Client: The target is the bacterial ribonuclease VapC: MSAEPWFVDTNVLVYIFDDDSPRKQKVARELLDEEADRIVLSTQVLSEFYVTVTRKLARPLSTDRAIEALDALCDLPIHTLGTEVVRLAVRRSARSQVSYWDALIIETALAAGATVLLTEDLQDGQKFGDLRVANPLLGRPT

The starting nanobody, numbered sequentially, is: EVQLVESGGGVVQPGGSLRLSCVASRIQYSRMYNAWYRQTPGNQRDWLATIEIQATSMYADSVKGRFTVSRDNAKNTVYLQMNSLRPEDTALYYCRDIIREYWGQGTLVTVSS

The predicted pose of the binder on its target:
């Protein structure tokens, strides 16, 4: 890996495909234009991606397009979510004010070796060990 | 915003060859998952070939053995080598980025008998 990895959460990833959010779409596409060699996803992100783009967008992707996109995304580095990450997430959520689902994304990003977690859902700039949260809709991370 | 730009189209006789090129309008464009399509008037765009991030290629049955997709990472360019061209290959040819949905304007290939 030639650059420090950046973990992309589902909410950011799906904007690439969201024609009804053109400003956010542009931000997400440009992120990949410039930083694709850093991007890491997880098996959970891929699963959530499929459901979100086929069921939750104002203009959902067809099943065929969603499969096409998923297959292409699988060529990126994908962290397989294992039981140890689940156990760490449970402990984090039990000992902090972070929800279980946020704890899971944090622990997955850490396990993937990422230094940046790109998401809308947590506090921009917040740190968890060597991991920094960045909301790319508020500005390009550095 | 990235714009893909196709070139290399033209007029050839049946049995001839052409090599299409696809470049990006910005030097900062990272190629990830690219494909070639073609379109005749009044029809949908037909998928022809895909080159994956790891340079594995896939082809539609109609062009398998005649067309070859390739990538030159040093030039950040995707190619479509078209051999043994037939009149039914006459079309407007498009390059696409499958993940980011960038498209080109197309390059015209005419195979005249």

Consultant: The structures and binding effects here are plausible, but all are predicted rather than measured.

Client: What happens with E52D and I53V in the binder's CDR2, plus I98F in CDR3?

Consultant: That design ranks worse, so the starting nanobody remains the current lead. Originally, I53 rests on target D75, and I98 lies against target E68 with a backbone hydrogen bond to R65. Aspartate at 52 keeps a negative charge that could repel D75, and phenylalanine may crowd position 98, but no reliable pose emerges to confirm either.

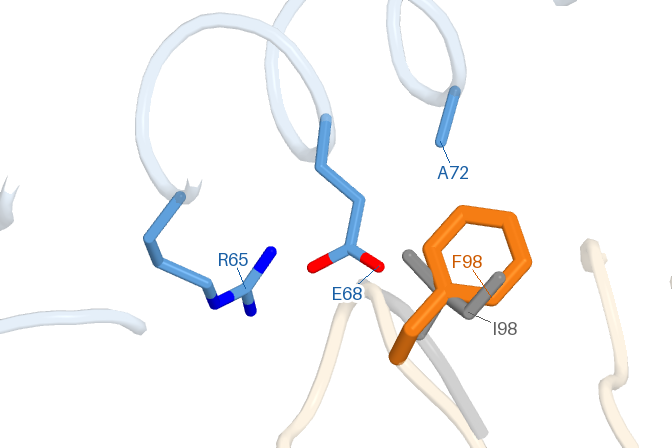
I98F beside target R65, E68 and A72, laid onto the earlier pose, with the old side chain gray, the new one orange and target residues blue. Throughout, dashed lines are the polar contacts of just the one model drawn; a bond that most other predictions lack is treated as absent in the text.

Client: And Y33L in CDR1, with I99L and R100Y in CDR3?

Consultant: It is less likely to bind, by the model. In the current lead, Y33 covers target A72 and D75, I99 touches A72 and L73, and R100 forms a salt bridge with target D33. Tyrosine cannot keep that charge pair, but the variant's placement is too uncertain to assign blame.

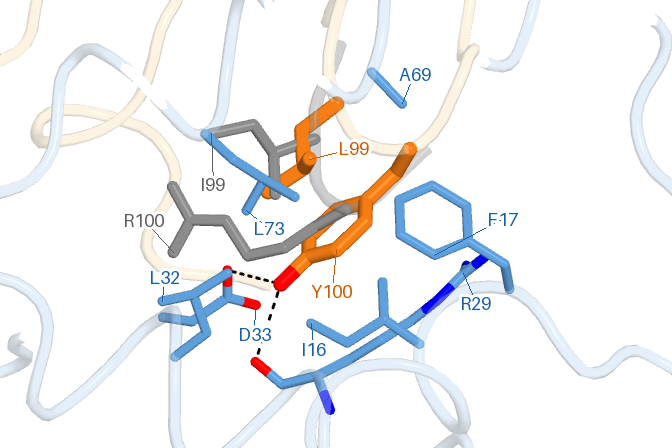
I99L and R100Y among target I16, F17, R29, L32, D33, A69 and L73.

Client: How about Q28K in CDR1, with I53S and I98V?

Consultant: This ranks better and becomes the current lead. S53 keeps the backbone hydrogen bond to target D75 and adds one from its hydroxyl, a natural partner for a carboxylate. V98 preserves the contacts with target R65 and E68 and also meets A72. K28, like the glutamine, only grazes the target's acidic patch around D33. Any of these substitutions could contribute.

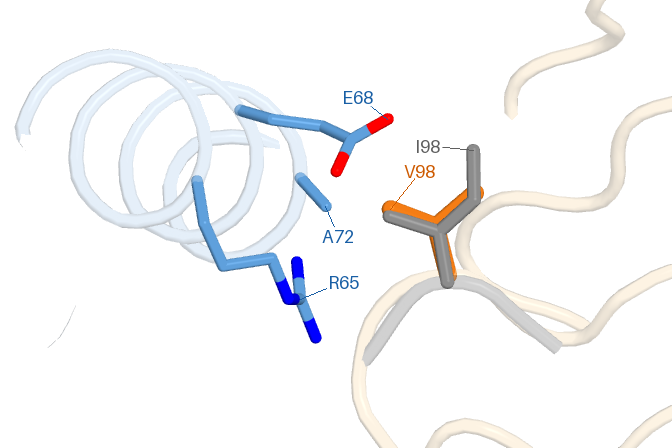
I98V beside target R65, E68 and A72.

Client: What do S30W in CDR1 and V98N and E101L in CDR3 do?

Consultant: The design ranks far worse. The substitutions remove the serine that hydrogen-bonds to target D37, the valine against E68 and A72, and the glutamate paired with R65. Those losses may matter, though there is no dependable pose to show what replaces them.

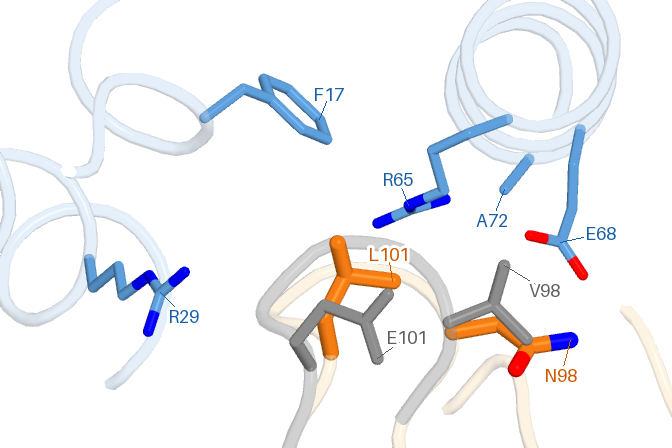
E101L and V98N, laid onto the earlier pose, near target F17, R29, R65, E68 and A72.

Client: What about Y29S in CDR1 together with I99L?

Consultant: By the model, that is more likely to bind, and it takes over as the current lead. The tyrosine had no lasting contact, whereas S29 nestles against target A36 and hydrogen-bonds to D37 and the backbone of D33. L99 trades target I16 for L76 while staying on L32, A72 and L73, a nonpolar surface suited to leucine. I99L also appeared in a design that ranked worse, so its own contribution is unclear.

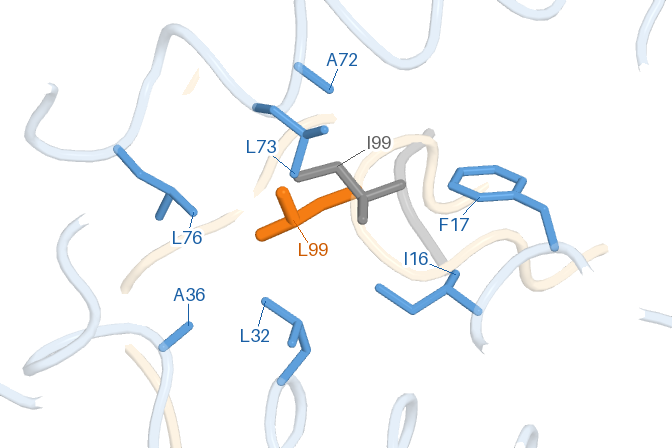
I99L among target I16, F17, L32, A36, A72, L73 and L76.

Client: Suppose we make E52T and Q54R in CDR2, plus R100L?

Consultant: The result ranks far better and is now the current lead. T52 removes a negative charge near target D75, and R54 forms a salt bridge with that aspartate, where glutamine made no stable contact. L100 gives up arginine's bridge to target D33 and settles against I16, F17 and R29. The pose shifts, and binder R31 now pairs with D33, while S29 loses its contacts with A36 and D37. Better charge matching and nonpolar packing probably both help.

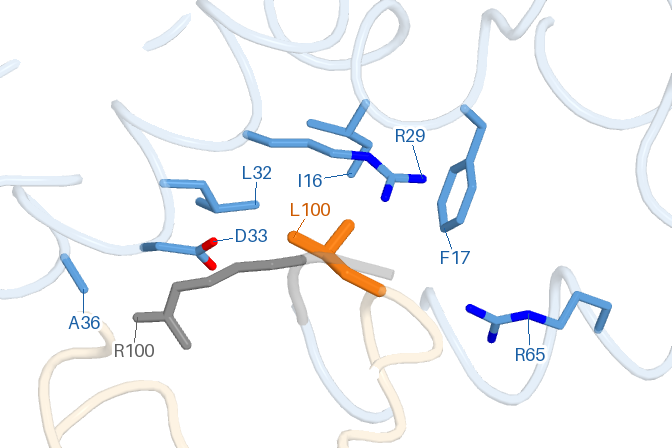
R100L among target I16, F17, R29, L32, D33, A36 and R65.

Client: How does it fare with R31S in CDR1, and R96K and Y102W in CDR3?

Consultant: It is far less likely to bind, by the model. R31 lay across target L32, D33 and A36, but serine merely brushes A36 and loses the salt bridge. W102 rests on target R29, abandoning tyrosine's hydrogen bond to D33. K96 keeps the bridge to target E68, so the losses at D33 seem the likelier cause, although binder R26 picks up a bridge there.

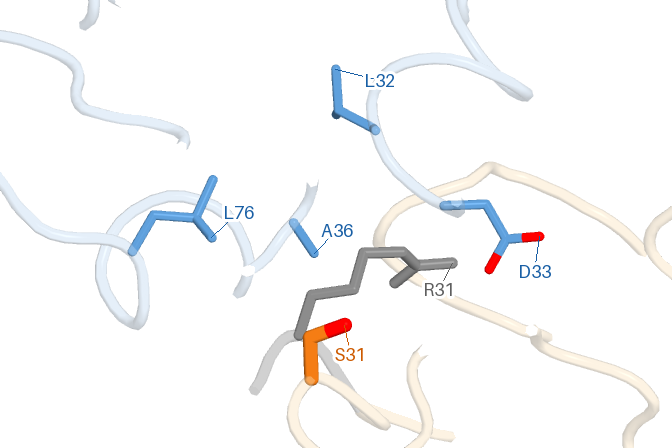
R31S beside target L32, D33, A36 and L76.

Client: And K28I and S30Y, with R54N?

Consultant: That combination ranks far worse. In the current lead, K28 lies along target E34, A36 and D37 and bonds backbone to backbone with D33; isoleucine only leans on D33. Y30 loses the hydrogen bond to target D37, and N54 the salt bridge to D75. Each substitution takes a polar partner from an acidic surface, which may explain the drop.

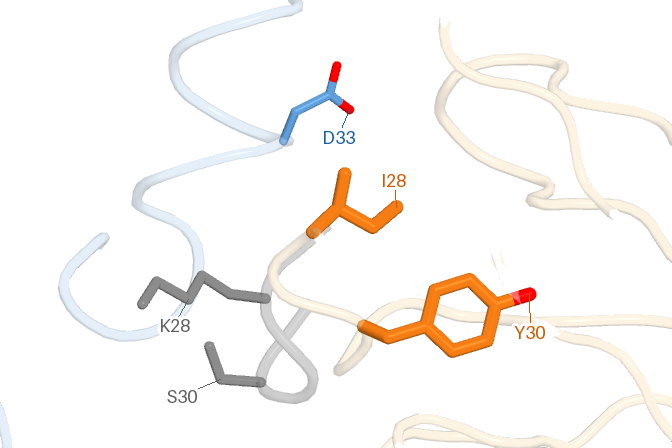
K28I and S30Y near target D33, with the old binder laid onto the new pose.

Client: What comes of Y33N, T52G and S53M?

Consultant: The model makes it much less likely to bind. N33 hydrogen-bonds to target D75 and touches A72, but lacks the ring that also covered D71. M53 exchanges serine's hydrogen bonds for packing on D75 and L76, probably a poor trade beside a carboxylate. G52, like threonine, hardly reaches D75.

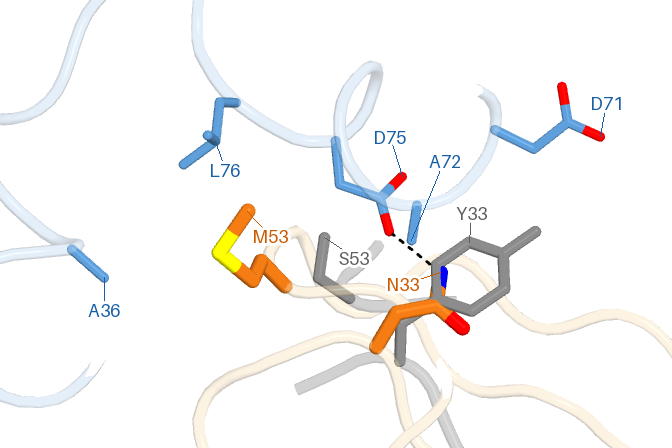
Y33N and S53M beside target A36, D71, A72, D75 and L76.

Client: What if the substitutions are S30G, Y33L and S53N?

Consultant: The design ranks far worse. G30 has no hydroxyl for target D37, and L33 loses tyrosine's hold on D71, A72 and D75. N53 retains the backbone bond to D75 but not the side-chain one. The pose also shifts, which suggests these contacts help seat the binder.

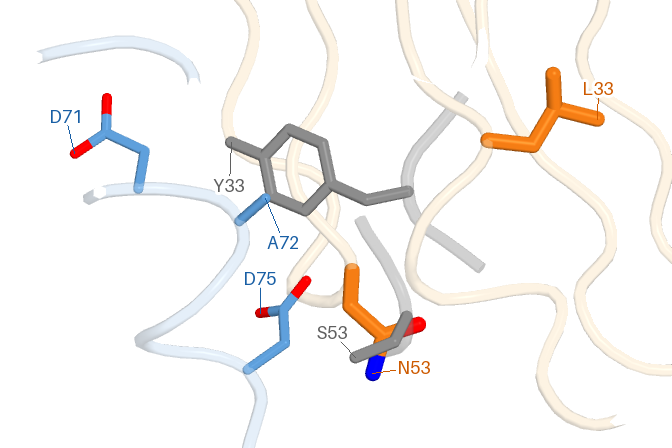
Y33L and S53N beside target D71, A72 and D75.

Client: How do K28I, L99F and L100G turn out?

Consultant: Together they leave it far less likely to bind, by the model. Isoleucine removes the positive charge beside the target's acidic patch. Phenylalanine may fit poorly where L99 meets target L32, A69, A72 and L73, and glycine has no side chain to cover I16 and F17. These are guesses, since the model cannot place the variant with confidence.

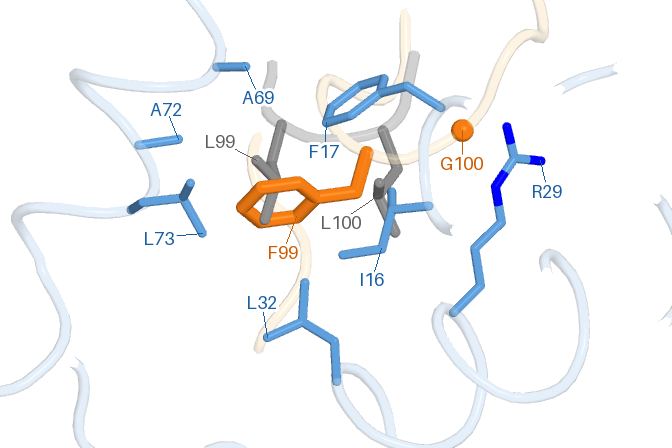
L99F and L100G among target I16, F17, R29, L32, A69, A72 and L73.

Client: What about I27L in CDR1, with R54K and E101R?

Consultant: This one ranks worse. L27 stays at the fringe of target D33, as isoleucine did. K54 keeps its charge yet loses the bridge to target D75. In a shifted pose, R101 leaves target R65 to touch I16 and F17 and pair with D19, but it approaches the positive R29. The new contacts apparently do not repay the lost ones.

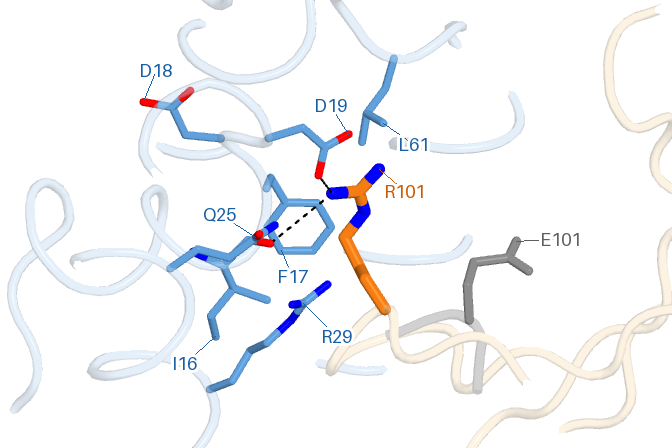
E101R among target I16, F17, D18, D19, Q25, R29 and L61.

Client: And T52N, S53K and L99I?

Consultant: By the model, binding is far less likely. N52 gains a hydrogen bond to target D75, but K53 loses serine's bonds and makes no lasting contact, so positive charge alone seems insufficient there. I99 keeps target A72 and L73 while letting go of L32, A69 and the backbone bond to R65, perhaps because it branches closer to the main chain than leucine.

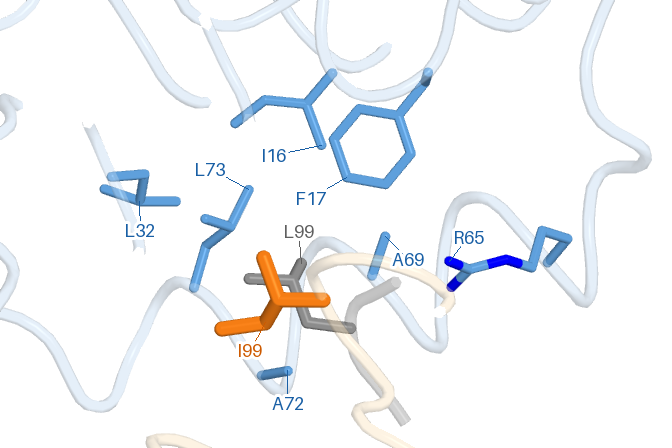
L99I among target I16, F17, L32, R65, A69, A72 and L73.

Client: What is the effect of I27F, S30T and V98E?

Consultant: They give a design that ranks far worse. F27 loses an already faint contact with target D33, and T30, despite its hydroxyl, no longer bonds to D37. E98 keeps the backbone bond to target R65 but puts a negative charge beside E68, where valine packed, so repulsion plausibly contributes.

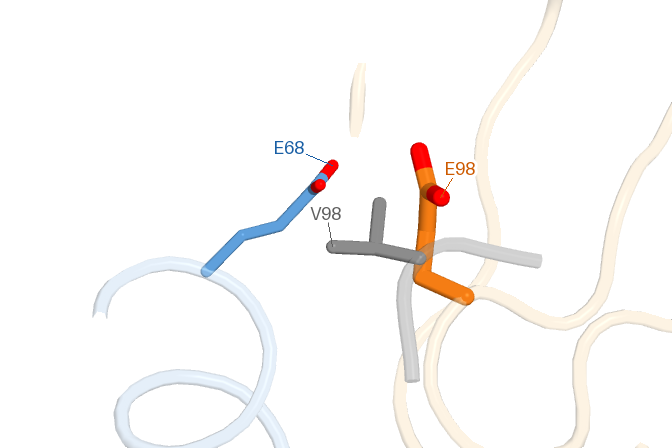
V98E beside target E68.

Client: How about Y33D with Y102M in the binder?

Consultant: It ranks far worse. Aspartate would bring a like charge to target D71 and D75, and methionine lacks the hydroxyl that Y102 offers target D33. With no trustworthy pose, both explanations are inferences.

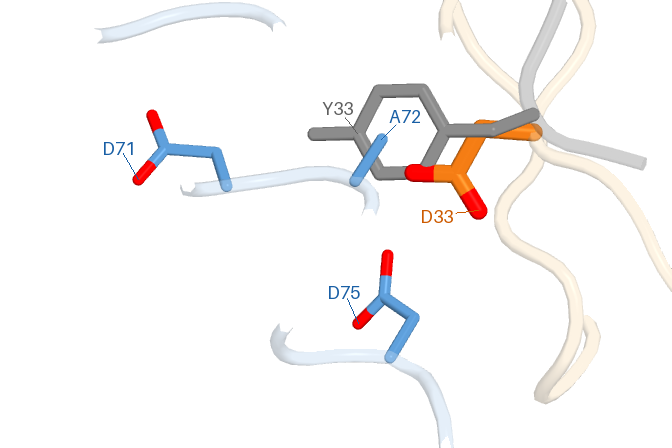
Binder substitution Y33D beside target D71, A72 and D75.

Client: Which design is best overall?

Consultant: The current lead, carrying Q28K, Y29S, E52T, I53S, Q54R, I98V, I99L and R100L. It ranks far better than the start and has a confidently predicted interface. Its sequence is: EVQLVESGGGVVQPGGSLRLSCVASRIKSSRMYNAWYRQTPGNQRDWLATITSRATSMYADSVKGRFTVSRDNAKNTVYLQMNSLRPEDTALYYCRDVLLEYWGQGTLVTVSS

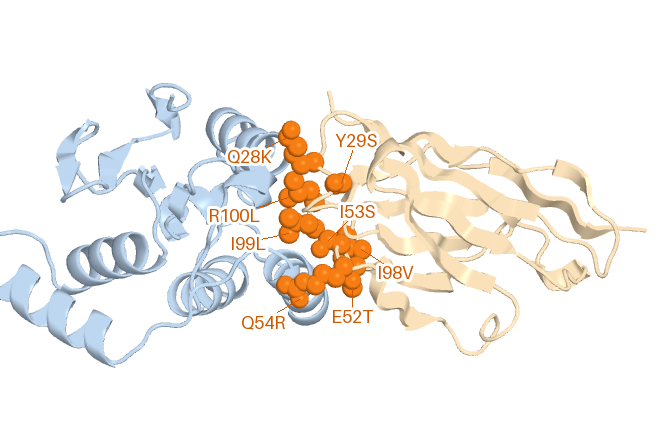
The whole final complex, with the target pale blue, the binder pale orange and side chains that differ from the start as orange spheres.

Client: So what does this target want from a binder?

Consultant: The predictions favor a nonpolar CDR3 tip flanked by partners for the target's charges, though substitutions came in groups and individual credit is uncertain. Leucines at binder 99 and 100 cover target I16, F17, L32, A69, A72 and L73, with a compact valine at 98. Binder R96 pairs with target E68, and E101 with R65.

The target's acidic patch from D33 to D37 suits positive side chains at binder 28 and 31, serine at 30 and tyrosine at 102. Around target D75, the predictions favor tyrosine at binder 33, a neutral residue at 52, serine at 53 and arginine at 54.

They argue against acidic side chains facing target E68 or D75, bulky replacements for the serines at 30 and 53, and stripping away the tyrosine rings or the leucine packing.